# Substitutions in a nanobody against a polymerase nucleotidyl transferase domain-containing protein

Target sequence: MWYNAHMVPTLEEISEKVRPVFEKYGVTRARIFGSYARGEARPDSDVDILVSPPPSMGLFEYMDLHEQLEHELGRPVDVVSEGSINKYFRPYIMLDLKLLYEK

Starting nanobody binder, numbered sequentially along the chain: EVQLLESGGGLVQPGGSLRLSCAASGRTSRIKLMAWFRQAPGKERELVSEIFGSVRINYADSVKGRFTISRDNSKNTLYLQMNSLKPEDTAVYYCNAVKLTFFGPLEYWGQGTLVTVSS

Computed backbone of the complex, before any changes:
């Protein structure tokens, strides 16, 4: 029986949970970065995900995607679009990227 | 919605040390990058040091080995330990924080704290 939130999901477990969500919203690729990608995540860590969304995804679709990802993973999720990273942050994100989903 | 407040600046002799603090308040969740910038009179604001997440740190070449950036997430506070200070370190030091969002970065700046290095 589960009594606490000390569990940190593996990347494989995350990938399995998020696949149907990314398929539903037409995301073509999703990669994880941050503490989960480095193997340093704690139970209270955000799941940081870099996505390649369809061109049609606007605010409404993003809010639905974000809500469903947090529901599936049971923890905070940060979703960042590849087109939204500036040149100063890109090197930091790219150092740790690991694949979660590819269409 | 995010407020940044710097402290710890002052007057110090060459070779001295100062520790700057930047307290973040408000909606501080999801801040992914924090940084120190400085601006000397007549110069452009320049990056001094930054920390991405909890472990990815960068320093300007002019401060490597003398300055140490650190972040205390439990207090939402960024620090800059400044050792072996030189007159050319004289500047207003600014705290910077960035959230990464789906639609782009959101940047926040403090008001700055003055550091003067002179005899």
């Amino acid at each position: 029986m589960w009594y606490n939130a000390h569990m940190v999901p593996t990347l494989e477990e995350i990938s399995e949970k998020v696949r149907p969500v990314f398929e539903k919203y037409g995301v073509t690729r999703a990669r994880i970065f941050g503490s989960y990608a480095r193997g340093e995540a704690r139970p209270d860590s955000d799941v940081d995900i870099l996505v390649s969304p369809p061109p049609s995804m606007g605010l409404f679709e993003y809010m639905d995607l974000h809500e469903q990802l947090e529901h599936e993973l049971g923890r905070p999720v940060d979703v960042v679009s590849e087109g939204s990273i500036n040149k100063y942050f890109r090197p930091y994100i790219m150092l740790d990227l690991k694949l979660l989903y590819e269409k | 919605e995010v407020q940044l407040l710097e402290s710890g600046g002052g007057l110090v002799q060459p070779g001295g040390s100062l520790r700057l603090s930047c307290a973040a308040s408000g909606r501080t969740s999801r801040i992914k990058l924090m940084a120190w910038f400085r601006q000397a009179p007549g110069k452009e604001r320049e990056l001094v040091s930054e920390i991405f997440g909890s472990v990815r740190i960068n320093y300007a070449d002019s401060v490597k080995g003398r300055f140490t950036i650190s972040r205390d997430n439990s207090k939402n506070t960024l620090y800059l330990q400044m050792n072996s200070l030189k007159p050319e370190d004289t500047a207003v030091y600014y705290c910077n924080a960035v959230k990464l969002t789906f639609f782009g970065p959101l940047e926040y700046w403090g008001q700055g704290t003055l550091v003067t290095v002179s005899s």

All structures and outcomes here come from computational prediction, not from an assay.

## 1. L33T

Would the L33T variant hurt the binder's predicted grip on the target?

Prediction: Yes, it would weaken binding, so the starting design stays the parent. In CDR1, both leucine and threonine rest against target F89, but the smaller, more polar threonine probably covers the ring less well. New contacts from binder R30 to target H66 and binder F52 to target F89 do not compensate.

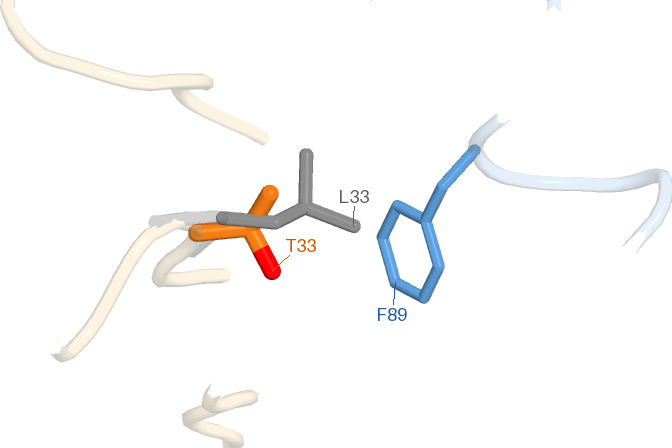
L33T beside target F89, with the old side chain gray, the new one orange and target residues blue. These views use one predicted model apiece and draw its polar contacts as dashes; some don't hold up in repeat predictions, and the text doesn't count them.

## 2. R56Y

Will R56Y let the modelled binder engage the target more strongly?

Prediction: Yes, more strongly, and R56Y is carried forward. The CDR2 arginine forms a salt bridge with target D96 but sits near the target's positive R38. Tyrosine keeps the packing against target Y92 and L95, lies against R38 and D96, and hydrogen-bonds to D96. Less repulsion and broader packing plausibly outweigh the lost salt bridge.

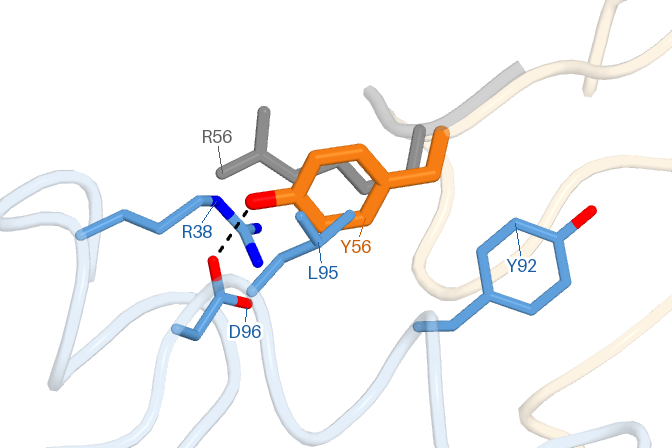
R56Y with target R38, Y92, L95 and D96.

## 3. Y56L and N58L

True or false: with Y56L and N58L, the binder is no longer expected to bind as well as the parent.

Prediction: True, it binds far less well. In CDR2, leucine cannot make Y56's hydrogen bond to target D96, while N58 only grazes target Y92. The variant cannot be placed reliably on the target, and neither substitution can be blamed alone.

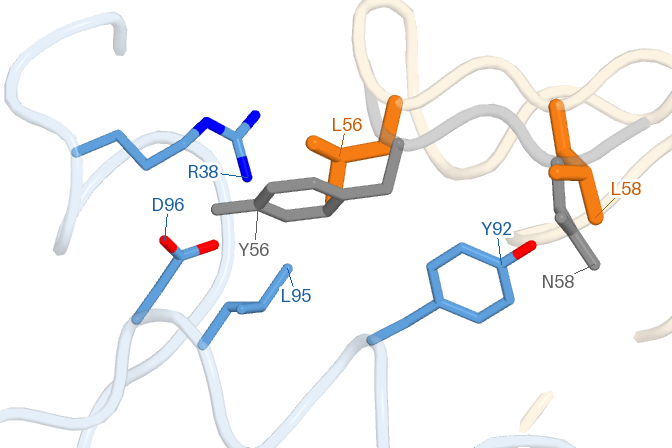
Y56L and N58L with target R38, Y92, L95 and D96.

## 4. N58S and L100T

May I ask whether N58S with L100T is bad news for predicted binding?

Prediction: Yes, very bad news. In the parent, N58 brushes target Y92, and L100 in CDR3 nestles against target F89 and I93. Shrinking that hydrophobic contact could be costly, but the substitutions come together and leave no dependable complex to inspect.

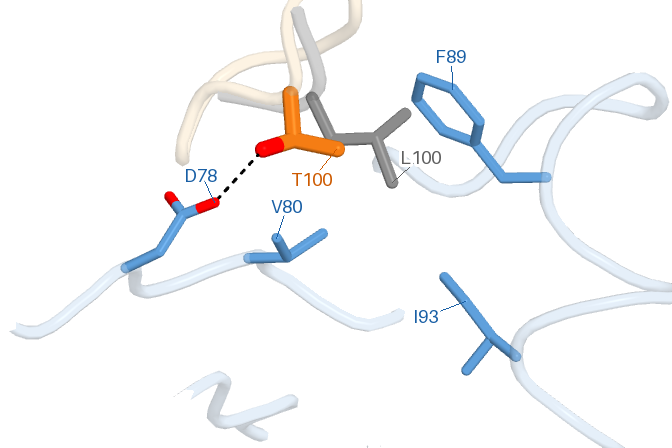
L100T with target D78, V80, F89 and I93.

## 5. R30T

Would the R30T variant loosen the binder's computed hold?

Prediction: No, binding should hold about steady, and the parent is kept. The CDR1 arginine forms salt bridges with target E70 and D78, and hydrogen bonds with target H66 and the V77 backbone. Threonine merely leans on D78, so this elaborate network apparently adds little, perhaps because water competes for the same polar groups.

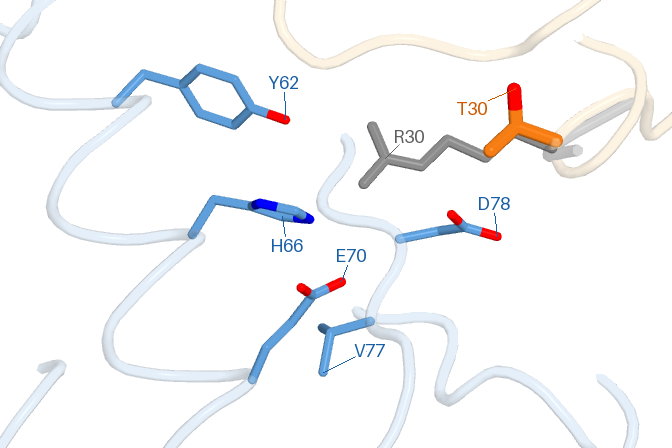
R30T with target H66, E70, V77 and D78.

## 6. L100S

Will L100S strengthen the binder's predicted engagement?

Prediction: No, it engages far less strongly, and its position on the target becomes uncertain. Serine is probably too small and polar to replace leucine against target F89 and I93. This single substitution suggests that L100T could also account for the loss in variant 4.

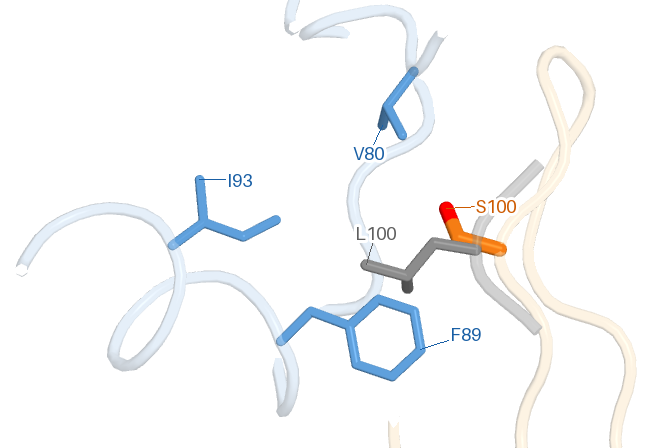
L100S with target V80, F89 and I93.

## 7. Y56H and F103E

True or false: with Y56H and F103E, computed binding falls short of the parent's.

Prediction: True, it falls far short. Histidine keeps the contacts with target Y92, L95 and D96, including the hydrogen bond, but loses R38. In CDR3, F103 packs against target L59 and Y62, whereas glutamate only skims L59 and S84. Binder F102 also loses target V51 and V79, while binder E50 gains target Y88. A charge seems ill suited to the hydrophobic patch, though either substitution may contribute.

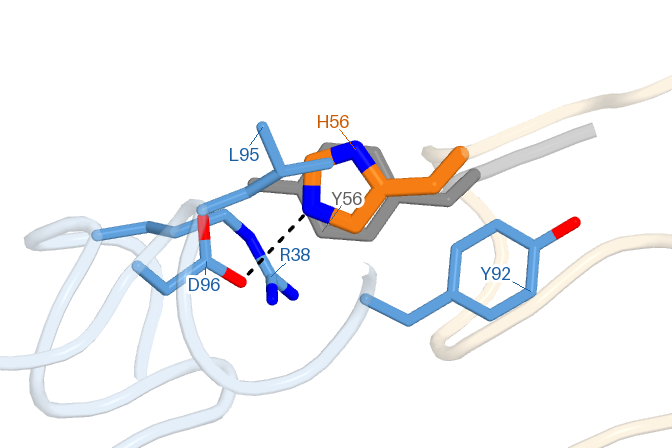
Y56H with target R38, Y92, L95 and D96.

## 8. F103L

If you don't mind my asking, is F103L bad news for modelled binding?

Prediction: Yes, it's bad news. Leucine gives up the ring's contacts with target L59 and Y62 and scarcely reaches S84. Binder F102 again loses target V51 and V79, suggesting that F103 helps seat its neighbour in a way that hydrophobicity alone does not.

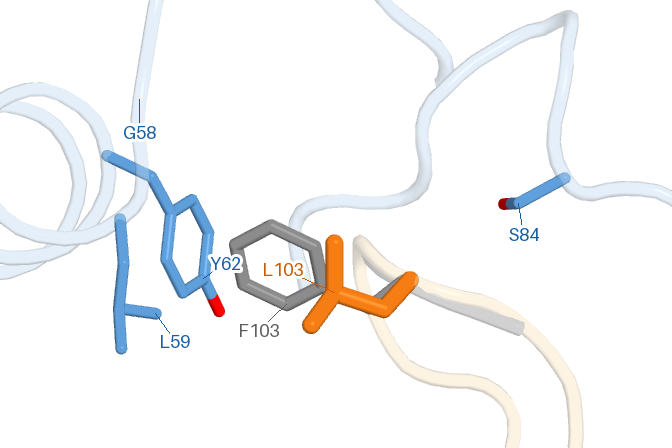
F103L with target G58, L59, Y62 and S84.

## 9. F52I and V55S

Would F52I with V55S hurt the binder's expected grip?

Prediction: Yes, it would weaken binding greatly. In the parent's CDR2, F52 lies against target Y92 and V55 against target R38. Both substitutions remove nonpolar surface, but their effects are not separated here, and no trustworthy arrangement of the two proteins emerges.

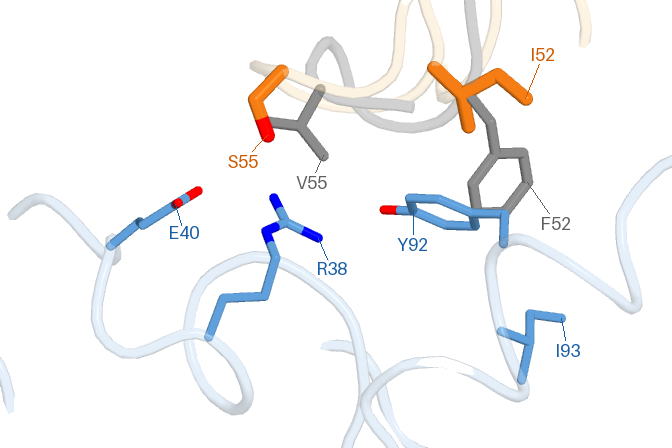
F52I and V55S with target R38, E40, Y92 and I93.

## 10. V55D

Will V55D let the modelled binder hold the target more tightly?

Prediction: No, much less tightly. Aspartate trades valine's packing against target R38 for a salt bridge with it, but also comes near the target's negative E40. Binder Y56 stops packing against target D96 as well. Repulsion and lost packing probably cost more than the new ion pair returns.

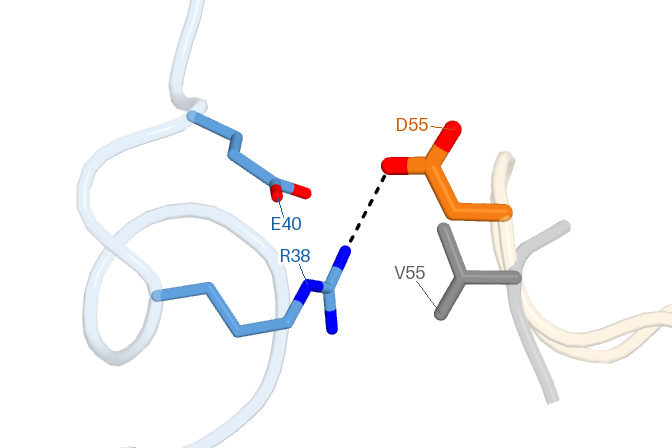
V55D with target R38 and E40.

## 11. F52I

True or false: with F52I alone, the binder is predicted to bind less well than the parent.

Prediction: True, far less well, so the loss in variant 9 does not require V55S. There is no reliable placement to examine, but branched isoleucine presumably cannot reproduce the fit of phenylalanine's flat ring against target Y92.

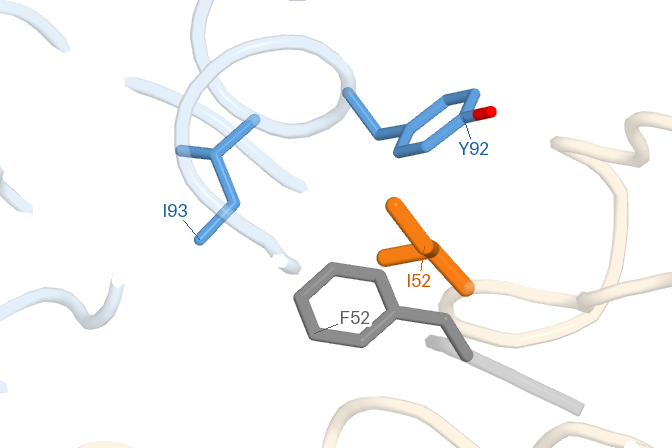
F52I with target Y92 and I93.

## 12. K32N

May I ask whether K32N is bad news for computed binding?

Prediction: No, neither good nor bad, and the parent keeps K32. This CDR1 lysine forms salt bridges with target D48 and D78, while asparagine only brushes target F33 and D48. A new backbone hydrogen bond from binder T101 to target S84 may compensate, or the bridges may simply be worth little.

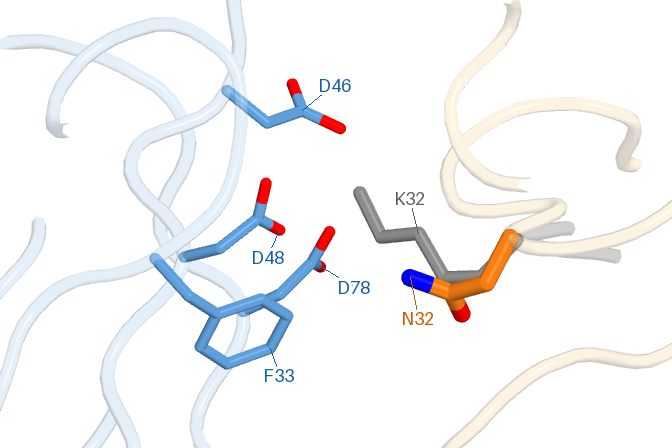
K32N with target F33, D46, D48 and D78.

## 13. E50Y

Would the E50Y variant weaken the binder's predicted hold?

Prediction: Yes, severely. The CDR2 glutamate both touches and hydrogen-bonds to target Y92. A bulky tyrosine may crowd that ring and break the bond, although the variant's modelled complex is too uncertain to confirm this.

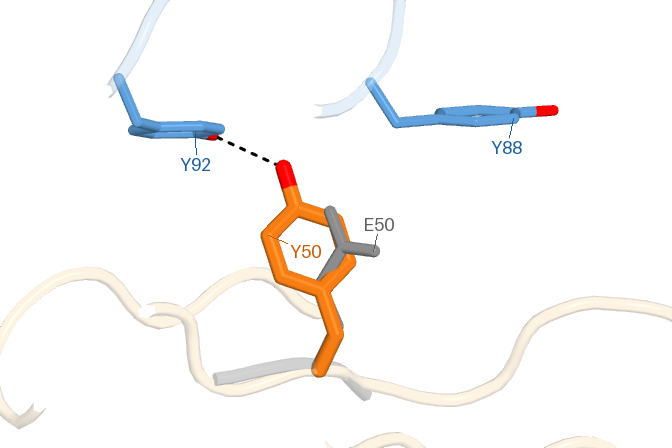
E50Y with target Y88 and Y92.

## 14. F52L

Is F52L expected to let the binder engage more strongly?

Prediction: No, far less strongly, with no well-defined fit to the target. Leucine, like isoleucine, is hydrophobic but lacks a ring. Together they suggest that target Y92 favors an aromatic partner at binder position 52.

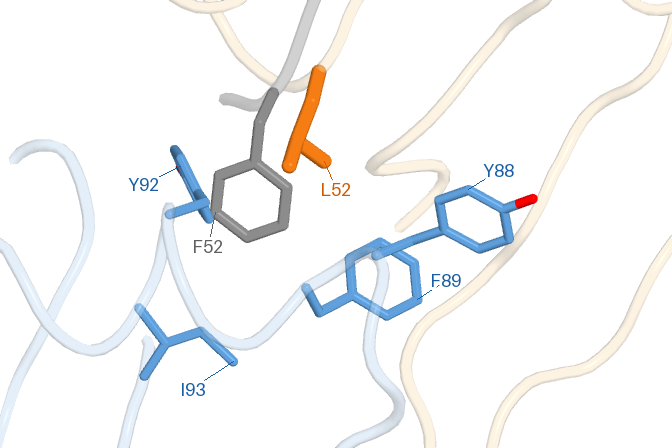
F52L with target Y88, F89, Y92 and I93.

## 15. V98T and F102P

True or false: with V98T and F102P, predicted binding drops below the parent's.

Prediction: True, far below, and no credible complex results. In the parent's CDR3, V98 touches target F89. Binder F102 sits among target V51, P53, M57, Y62, V79 and S81, and its backbone hydrogen-bonds to target S84 and the V79 backbone. Proline lacks both the aromatic ring and a backbone NH, making it a likely cause, but the polar threonine may also matter.

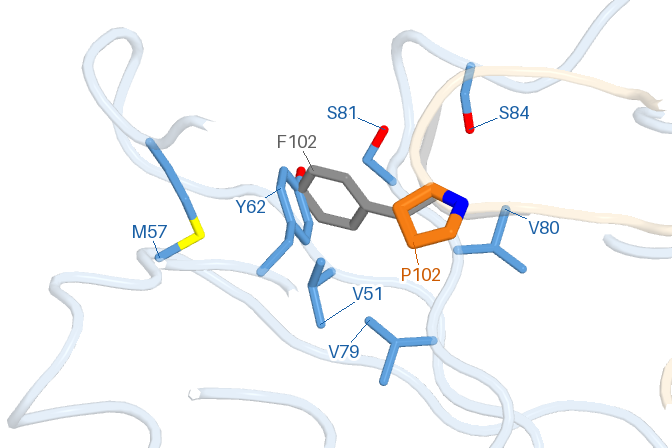
F102P with target V51, M57, Y62, V79, S81 and S84.

## 16. R30S and G53D

I would like to ask whether R30S with G53D is bad news for expected binding.

Prediction: No, it's good news, and both join the parent. Serine replaces the CDR1 arginine's network with a hydrogen bond to target D78. In CDR2, glycine hardly reaches target R38, whereas aspartate forms a salt bridge with it, despite lying near the target's acidic D48 and D96. That bridge may help, but neither substitution is tested alone.

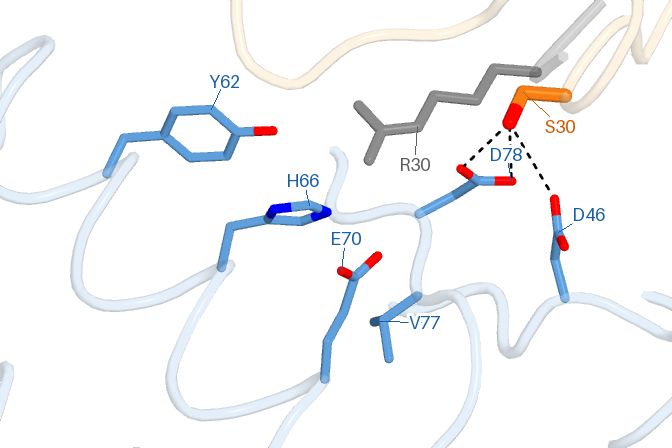
R30S with target H66, E70, V77 and D78.

## 17. Y56W

Would the Y56W variant hurt the binder's modelled grip?

Prediction: Yes, it would weaken binding, so Y56 stays. Tryptophan still meets target Y92, L95 and D96 and hydrogen-bonds to D96, but, like histidine, it loses R38. Tyrosine's shape seems to matter more than ring size.

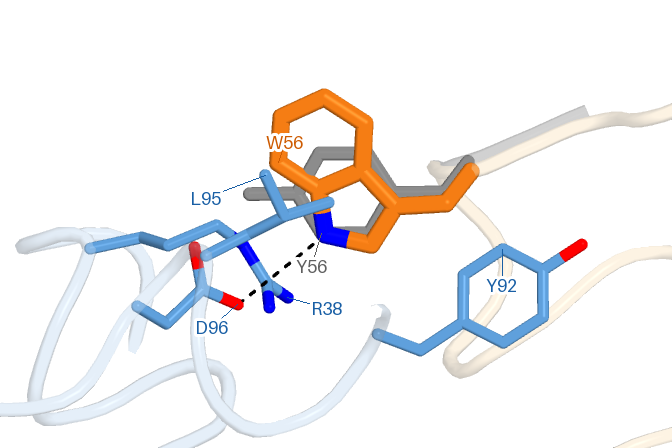
Y56W with target R38, Y92, L95 and D96.

## What the predictions favor

The best design is variant 16, carrying R30S, G53D and R56Y. It is predicted to bind far better than the starting design, with moderate confidence in its interface.

Final sequence: EVQLLESGGGLVQPGGSLRLSCAASGRTSSIKLMAWFRQAPGKERELVSEIFDSVYINYADSVKGRFTISRDNSKNTLYLQMNSLKPEDTAVYYCNAVKLTFFGPLEYWGQGTLVTVSS

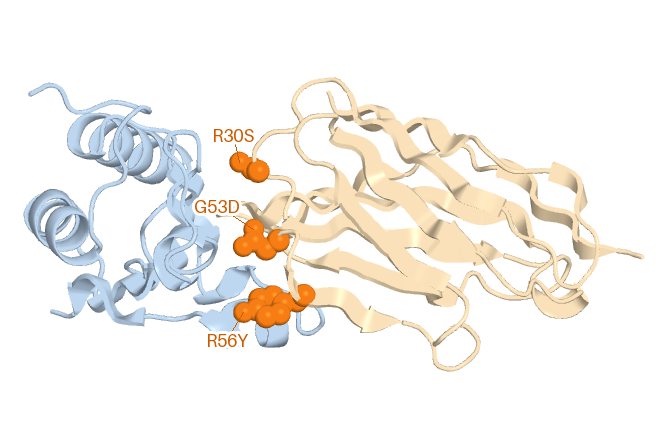
The final complex, with the target pale blue, the binder pale orange and side chains that differ from the start as orange spheres.

The predictions favor hydrophobic cover for two target patches. Binder L33, V98, L100 and P105 gather around target F89, with L100 also reaching I93. Binder F102 and F103 set their rings around target Y62. In CDR2, the favored residues are hydrogen-bonding E50 and aromatic F52 against target Y92, nonpolar V55 against target R38, and Y56 spanning target R38 to D96. Binder S30 and acidic D53 are favored as a pair, while the salt bridges of binder R30 and K32 each appear dispensable.

On the binder, the predictions argue against small polar side chains at 33 and 100, aliphatic replacements for the rings at 52 and 103, tyrosine at 50, tryptophan at 56, and aspartate at 55, close to target E40.